Researcher: The target is a tautomerase cis-CaaD-like domain-containing protein from Pleosporales.

Target sequence: MVFNVLEPALTRYISLREDLEGFLRDKYGQDHPNFDFEVEHDCDRWTFEAPEKVNDKDILRLIDELQAKGQPGQVAGY

Starting antibody Fv, with chains H: and L: numbered sequentially (unprefixed residues are the target's): VH: QVQLVESGPGRVKPSQTLSLTCTVSGDSISDDLILLNWIRQPAGKELEWIGRIFLEDRTRYNPSLKSRVTISVDRSKNEFSLTLNSVTAADTAVYFCGRAHYLFEIDYWGQGTLVTVSS VL: AIQMTQSPSTLSASVGDRVTITCRASQDLHLNVAWYQQKPGKAPKLLIYDTKKLQSGVPTRFSGSGSGTEFTLTISSLQPDDFASYYCQQHRQPWTFGRGTKVEIK

Here is the predicted structure of the unmutated complex.
Amino acid sequence: MVFNVLEPALTRYISLREDLEGFLRDKYGQDHPNFDFEVEHDCDRWTFEAPEKVNDKDILRLIDELQAKGQPGQVAGY
Amino acid sequence: QVQLVESGPGRVKPSQTLSLTCTVSGDSISDDLILLNWIRQPAGKELEWIGRIFLEDRTRYNPSLKSRVTISVDRSKNEFSLTLNSVTAADTAVYFCGRAHYLFEIDYWGQGTLVTVSS
Amino acid sequence: AIQMTQSPSTLSASVGDRVTITCRASQDLHLNVAWYQQKPGKAPKLLIYDTKKLQSGVPTRFSGSGSGTEFTLTISSLQPDDFASYYCQQHRQPWTFGRGTKVEIK
Repeated sequence: MVFNVLEPALTRYISLREDLEGFLRDKYGQDHPNFDFEVEHDCDRWTFEAPEKVNDKDILRLIDELQAKGQPGQVAGY
Repeated sequence: QVQLVESGPGRVKPSQTLSLTCTVSGDSISDDLILLNWIRQPAGKELEWIGRIFLEDRTRYNPSLKSRVTISVDRSKNEFSLTLNSVTAADTAVYFCGRAHYLFEIDYWGQGTLVTVSS
Repeated sequence: AIQMTQSPSTLSASVGDRVTITCRASQDLHLNVAWYQQKPGKAPKLLIYDTKKLQSGVPTRFSGSGSGTEFTLTISSLQPDDFASYYCQQHRQPWTFGRGTKVEIK
């Protein structure tokens, strides 16, 4: 398992632990059904354990999807 | 050095389609972490973000313009384009293209091109 | 969309002055604010990102501060090259900009 750290520049766009945990479960849960990703928020960074280093483009996709869903900022569907 | 240059007609008739191209030099636009933006500035008014294209041609548009705007990319020419349909005099502005990295602020801007909507 | 209220709209100052420009957001932005400089006939130039982080190549006399809904750009000692227009931008989506502040010679 690989320790992952999201820099503050990316972390600032993910406000809920549940959103990051859901993303990890969707991505890795089938092959790792009982794995604890150990998602924590520390020093303005999300940290977690995953089977690999999560690619920054996948994090960017998550952020874009969260913003489109109508999170804080109040505009859905842009 | 990264440079962006807008090109297209300086005048468009009302009800027609405005089309602009941004040519990027000094860097490839094929990087998945690059976001390619269009911004405009009417005379005496604030800058307005129009929209962006990024990742695998995913687009996001300003809700105020979404029904009329399309942004596309031609990676073989290192270019991206703006199409704005059904223009009126309110669409007269200086149009800028801009590059951002990760949903960050725009770090490279084009010089801007004035588009006038008039008969 | 998030409104950015920028003040003042015009500021007259002399070389050596301390200049402060303010933006107020219609909702909480945390630190998601950038500042740009624009001279007539030229493209905007990024100065400050994430409220207070200085872009590479920007002089240290430029600084940013604030959080939440109130943000400031400060020029500690105005130089001849600093007479320009300045814009704040929030970079939560959709992006919106302030109306600008023109800094003019007194």

Modeller: All structures and binding changes here are computed, not measured.

Researcher: The first trial is H:R60T+H:E105R. H:R60 forms a salt bridge with D64 and contacts Y78, while H:E105 grazes R12. Is the variant predicted to bind less well than the starting design, our template?

Modeller: Yes, less well, and it cannot be placed reliably. Removing a positive charge beside D64 and adding one near R12 could both hurt.

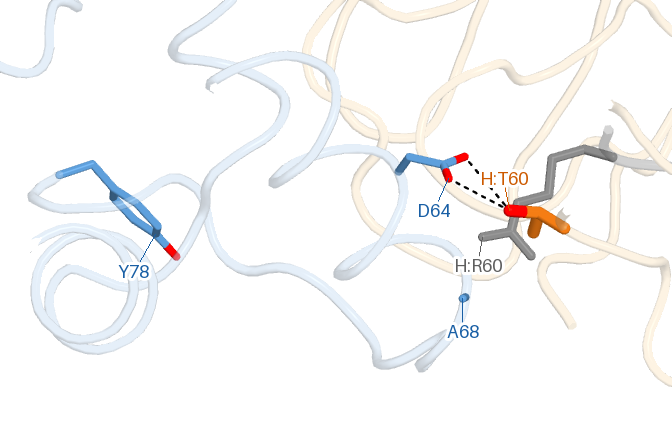
H:R60T near D64, A68 and Y78, with the old side chain gray, the new one orange and target residues blue. Throughout, dashed lines are the polar contacts of just the one model drawn; some don't hold up in repeat predictions, and the text doesn't count them.

Researcher: In H:L35H+L:Q27F, H:L35 brushes L60, and L:Q27 brushes G73 and Q74. Does predicted binding retain, exceed or fall short of the template's?

Modeller: It roughly retains it. H:H35 stays marginal, and L:F27 rests against Q71 and P72, apparently adding little. The template stays.

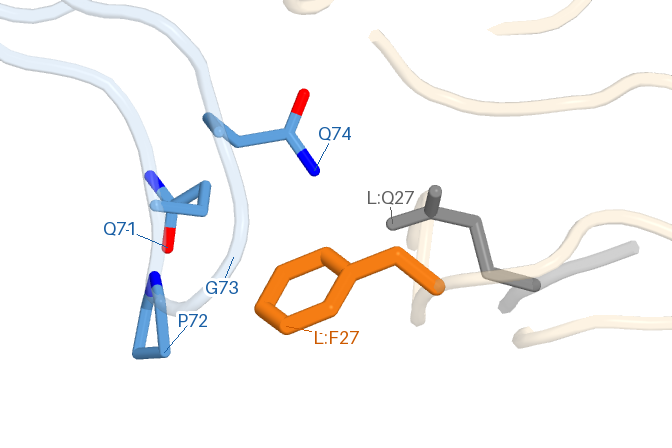
L:Q27F beside Q71, P72, G73 and Q74.

Researcher: Next is H:L33P+H:L103D+L:Q93T. H:L33 contacts D56 and K57, H:L103 meets Y13 through packing and a backbone hydrogen bond, and L:Q93 contacts Q67 and Y78. Is predicted binding better, worse or the same?

Modeller: Worse, with no dependable placement. Aspartate may suit the aromatic Y13 surface poorly, and proline may distort CDR-H1.

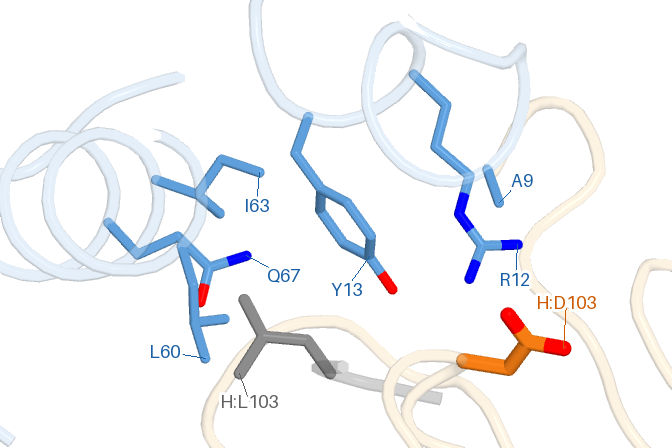
H:L103D near A9, R12 and Y13, overlaid on the earlier design's pose.

Researcher: H:Y61S+H:L103V replaces a tyrosine grazing Y78 and that same leucine against Y13. Is it expected to bind less well?

Modeller: No, better, and it becomes the template. H:S61 still only grazes Y78, while H:V103 nestles against both A9 and Y13, and L:N32 gains a hydrogen bond to the R12 backbone. The shorter hydrophobic side chain may fit more snugly, though neither mutation is isolated.

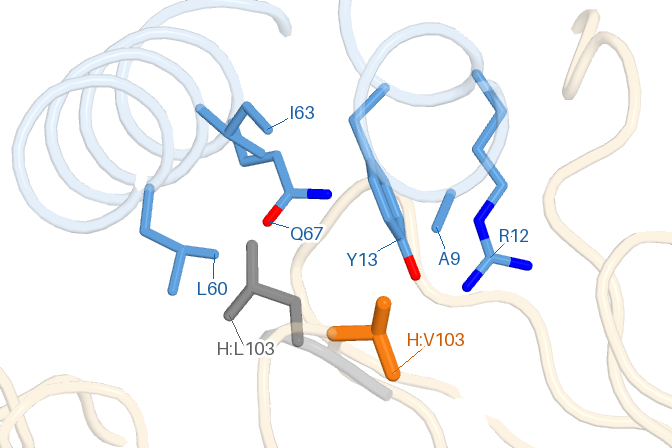
H:L103V near A9, R12 and Y13.

Researcher: L:N32A+L:P94L changes that asparagine, which also contacts Y13, and a proline lying against Y78. Does it retain, exceed or fall short of the template's predicted binding?

Modeller: It roughly retains it, so the template stands. L:A32 loses the hydrogen bond, while L:L94 settles against Q67 and A68. The loss and gain may cancel.

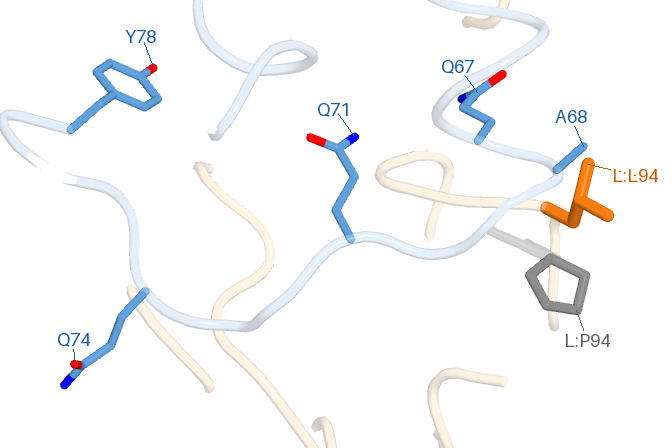
L:P94L near Q67, A68 and Y78.

Researcher: In H:L33W+H:L55W, H:L33 touches D56 and K57, and H:L55 touches K57, L60 and R61. Is the prediction better, worse or the same?

Modeller: Far worse, and no trustworthy complex emerges. Two tryptophans probably overcrowd this stretch of helix.

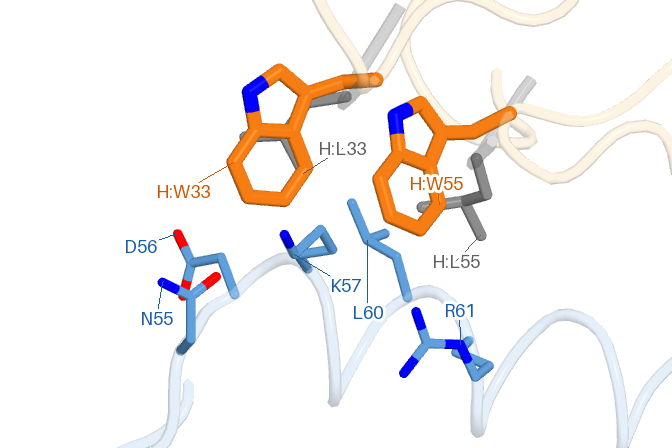
H:L33W+H:L55W near D56, K57, L60 and R61.

Researcher: H:R52F+H:V103M+L:N32F replaces an arginine paired with D64, the valine against A9 and Y13, and the asparagine contacting R12 and Y13. Is it predicted to bind less well?

Modeller: Yes, less well, and the antibody shifts. H:M103 reaches Y13, L60 and I63, and L:F32 lies against R12 and Y13, but H:F52 finds no stable partner. Hydrophobic contact seemingly cannot make up for the lost salt bridge and others lost nearby.

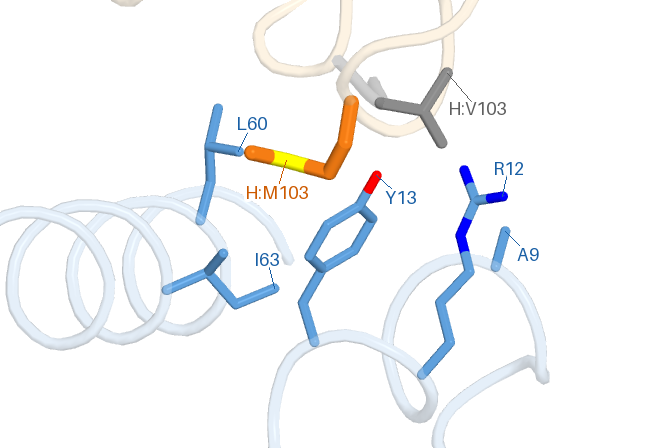
H:V103M near Y13, L60 and I63.

Researcher: In H:L33R+H:Y102V, the leucine contacts D56 and K57, while the tyrosine contacts L10 and hydrogen-bonds to D56. Will modelled binding hold, rise or fall short?

Modeller: It falls short. H:R33 gains a salt bridge with D56, and H:V102 keeps only L10. Light-chain hydrogen bonds to R12 and S15 also disappear, so those losses may outweigh the new charge pair.

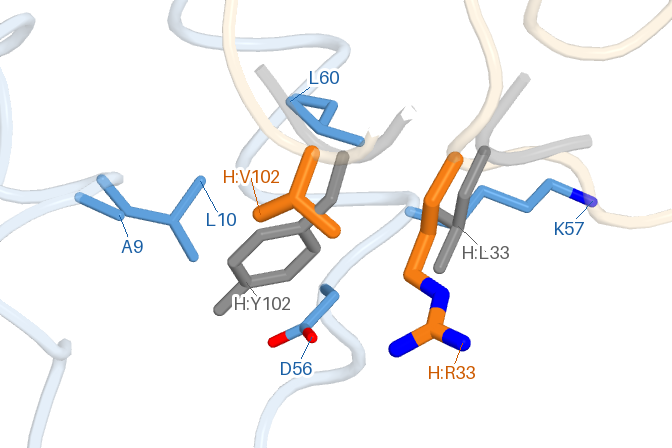
H:L33R+H:Y102V near L10, D56 and L60.

Researcher: H:L55F+H:R60L changes the leucine against K57, L60 and R61, and the arginine contacting D64 and Y78. Is predicted binding better, worse or the same?

Modeller: Worse. H:F55 loses L60, and H:L60 lies against Q67, A68 and Q71 but cannot pair with D64. That missing salt bridge is a plausible cause.

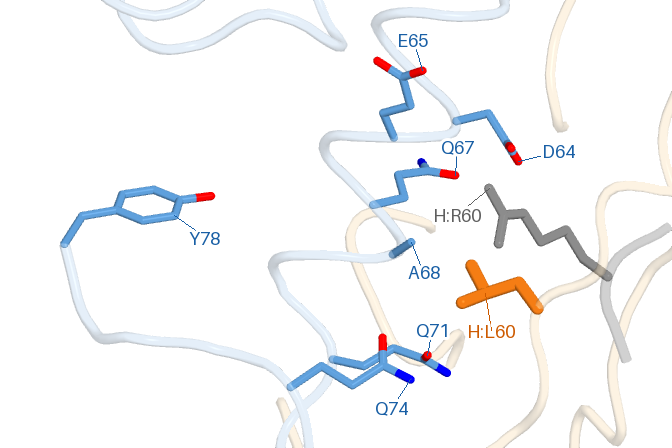
H:R60L near D64, Q67, A68 and Q71.

Researcher: H:Y102H+H:V103A alters the tyrosine meeting L10 and D56, and the valine meeting A9 and Y13. Is it expected to bind less well than the template?

Modeller: Yes, less well. H:H102 keeps only L10, H:A103 merely skims R12 and Y13, and light-chain hydrogen bonds to R12 and S15 vanish. Alanine may be too small here.

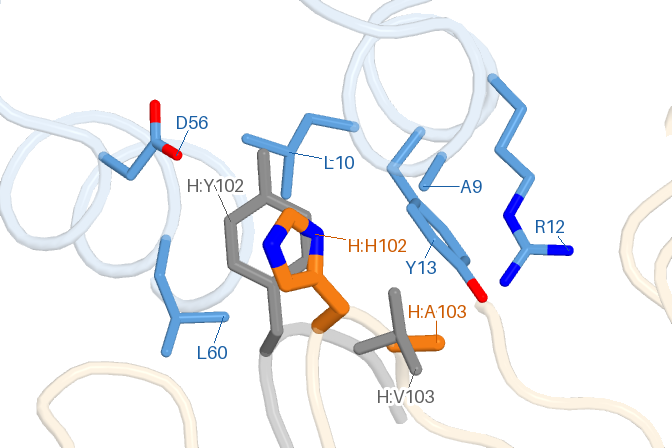
H:Y102H+H:V103A near A9, L10, Y13 and D56.

Researcher: H:V103P+L:Q93R replaces that valine and a glutamine now just brushing Q67 and Q71. Does predicted binding retain, exceed or fall short of the template's?

Modeller: It falls short. L:R93 hydrogen-bonds to the G70 backbone, but H:P103 loses A9, and hydrogen bonds elsewhere to D56 and Q67 go. Proline may constrain CDR-H3 unfavorably.

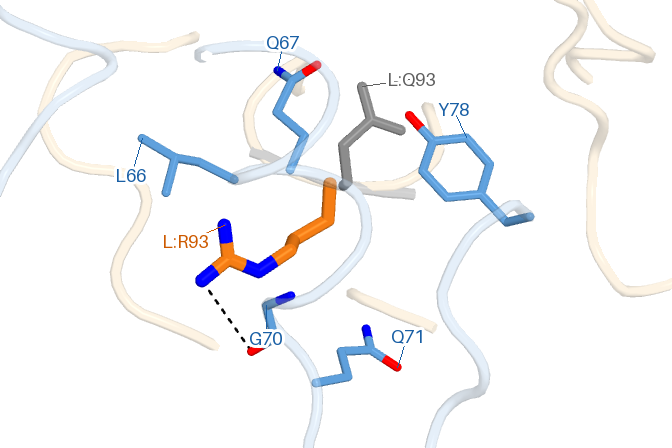
L:Q93R near Q67, G70 and Q71.

Researcher: Consider H:T59I+H:F104S+L:Q93R. H:T59 grazes Y78, and L:Q93 grazes Q67 and Q71. H:F104 sits among Y13, L60, I63 and Q67, its backbone hydrogen-bonded to Y13. Is the prediction better, worse or the same?

Modeller: Far worse, with no reliable binding position. The likeliest cause is H:F104S, since a small polar serine would leave that largely hydrophobic patch unfilled.

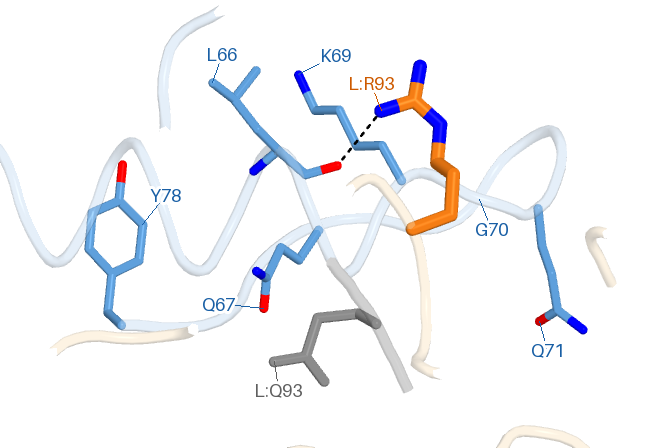
L:Q93R near Q67, G70 and Y78.

Researcher: In H:D32W+H:R60T+H:S61N, H:D32 pairs with K57, H:R60 pairs with D64 and touches Y78, and H:S61 skims Y78. Is it predicted to bind less well?

Modeller: Yes, much less well, and its placement is uncertain. Both charge pairs become impossible, and the recurring H:R60T makes the loss at D64 a particular suspect.

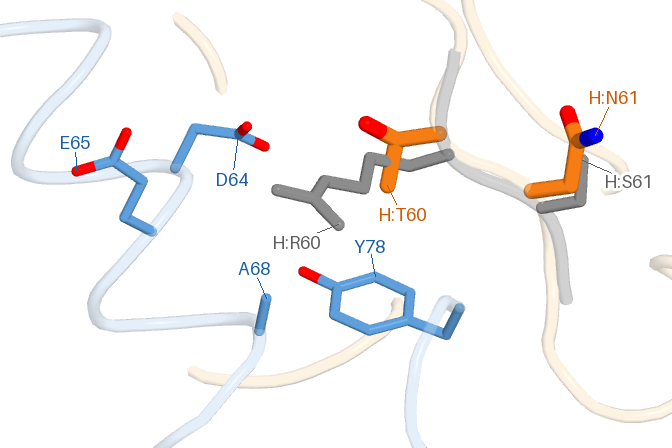
H:R60T+H:S61N near D64, E65 and Y78, overlaid on the earlier design's pose.

Researcher: H:R52Q+H:F54I changes an arginine salt-bridged to D64 and a phenylalanine resting against it. Will computed binding hold, rise or fall short?

Modeller: It falls far short, without a credible complex. Glutamine lacks the charge and isoleucine the flat ring, which probably undoes the grip around D64.

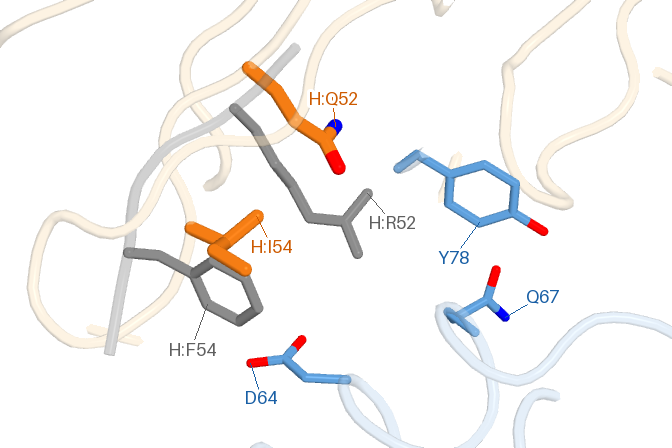
H:R52Q+H:F54I near D64 and Q67.

Researcher: Next is H:Y102G+L:H91D+L:P94L. H:Y102 contacts L10 and hydrogen-bonds to D56, L:H91 contacts Y13 and bonds through its backbone to Q67, and L:P94 touches Y78. Is predicted binding better, worse or the same?

Modeller: Better, making this the template. H:G102 gives up most contact, and L:D91 keeps the backbone bond. L:L94 forms a backbone-to-backbone hydrogen bond with Q67 and lies along Q67, A68, Q71 and Q74, while H:R52 also bonds to Q67. Closer seating there may help, but L:P94L brought no net gain alongside L:N32A, so the credit belongs to the combination. The tyrosine's bond to D56 is evidently dispensable here.

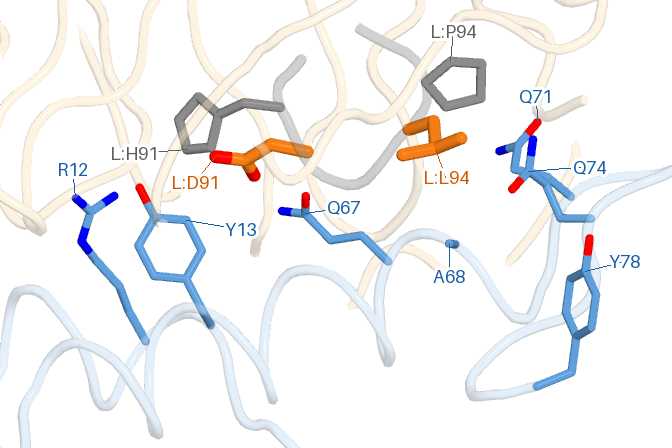
L:H91D+L:P94L near Y13, Q67, A68 and Q74.

Researcher: In H:E56D+H:R58H, H:E56 currently has no lasting contact. H:R58 pairs with D64 and E65 but lies against the positive R61. Is the variant expected to bind less well?

Modeller: No, better, and both mutations enter the template. H:D56 forms a salt bridge with R61, while H:H58 rests against R61 and hydrogen-bonds to D64. Relieving repulsion and supplying an opposite charge probably suit R61 enough to offset the arginine's lost salt bridges.

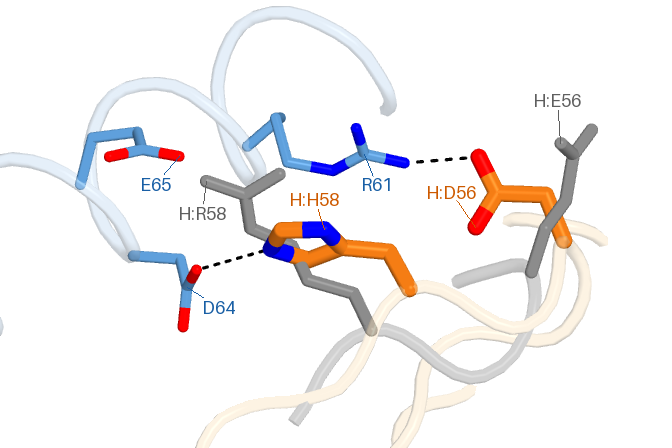
H:E56D+H:R58H near R61, D64 and E65.

Researcher: Take H:F54W+H:R60S+L:D50A. H:F54 contacts L60 and D64, H:R60 pairs with D64 and E65 and touches A68, and L:D50 touches R12. Does it retain, exceed or fall short of the template's predicted binding?

Modeller: It falls far short. H:W54 and H:S60 both hydrogen-bond to D64, and L:A50 still touches R12. However, the H:R60 salt bridges go, as do hydrogen bonds to Q67 and Y13. Neutral donors seem a poor substitute for that arginine.

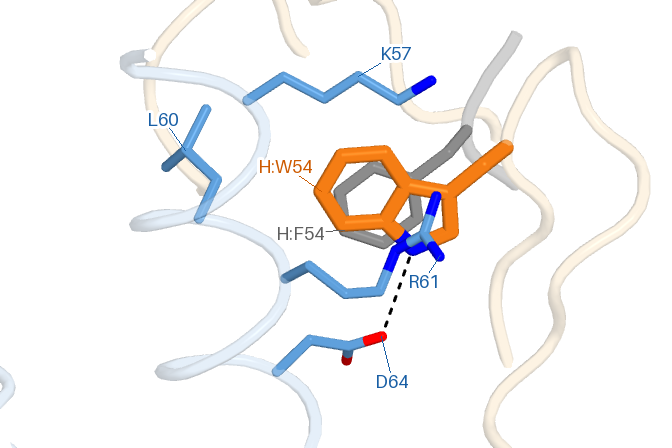
H:F54W near L60, R61 and D64.

Researcher: H:D32F+H:H58Y replaces the aspartate against K57 and the histidine meeting R61 and D64. Is predicted binding better, worse or the same?

Modeller: About the same, so the template stays. H:F32 only skims K57. H:Y58 keeps R61 and reaches A76, G77 and Y78, perhaps compensating for its lost hydrogen bond to D64.

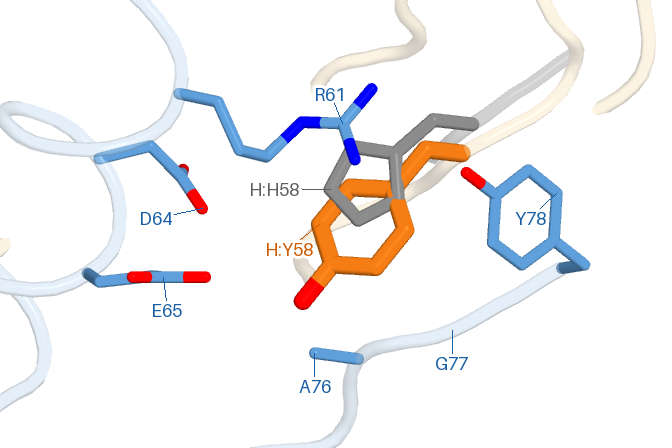
H:H58Y near R61, A76, G77 and Y78.

Researcher: Which design is best overall?

Modeller: The one carrying H:E56D+H:R58H+H:Y61S+H:Y102G+H:L103V+L:H91D+L:P94L. It is predicted to bind far better than the start, with a confidently modelled interface.

Its sequence: VH: QVQLVESGPGRVKPSQTLSLTCTVSGDSISDDLILLNWIRQPAGKELEWIGRIFLDDHTRSNPSLKSRVTISVDRSKNEFSLTLNSVTAADTAVYFCGRAHGVFEIDYWGQGTLVTVSS VL: AIQMTQSPSTLSASVGDRVTITCRASQDLHLNVAWYQQKPGKAPKLLIYDTKKLQSGVPTRFSGSGSGTEFTLTISSLQPDDFASYYCQQDRQLWTFGRGTKVEIK

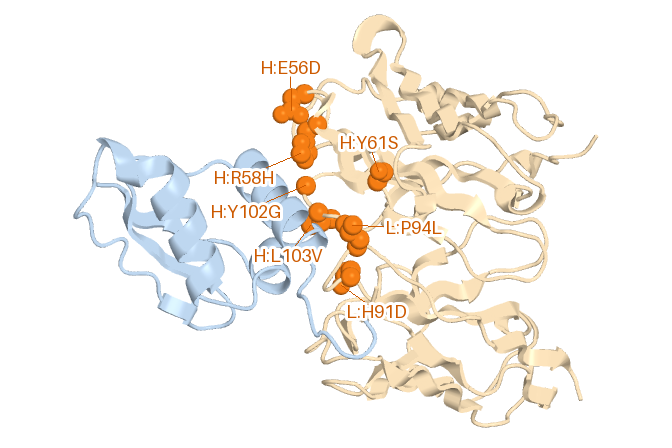
The whole final complex, with the target pale blue, the binder pale orange and side chains differing from the start as orange spheres.

Researcher: What does this target want from a binder?

Modeller: The predictions favor arginines at H:52 and H:60 facing the acidic D64 and E65, with H:F54 against L60 and D64. Neighboring R61 appears to prefer an acid at H:56 and an uncharged ring at H:58.

They also favor the aromatic H:F104 among Y13, L60 and I63, with a compact valine beside it at H:103. H:E105 pairs with R12, H:L33 covers D56 and K57, and CDR-L3 holds Q67 through backbone hydrogen bonds, with L:L94 against Q67 and A68.

The changes to avoid, judging from predictions in which mutations always come in groups, are removing either arginine, putting small polar residues at H:103 or H:104, and placing tryptophans at both H:33 and H:55.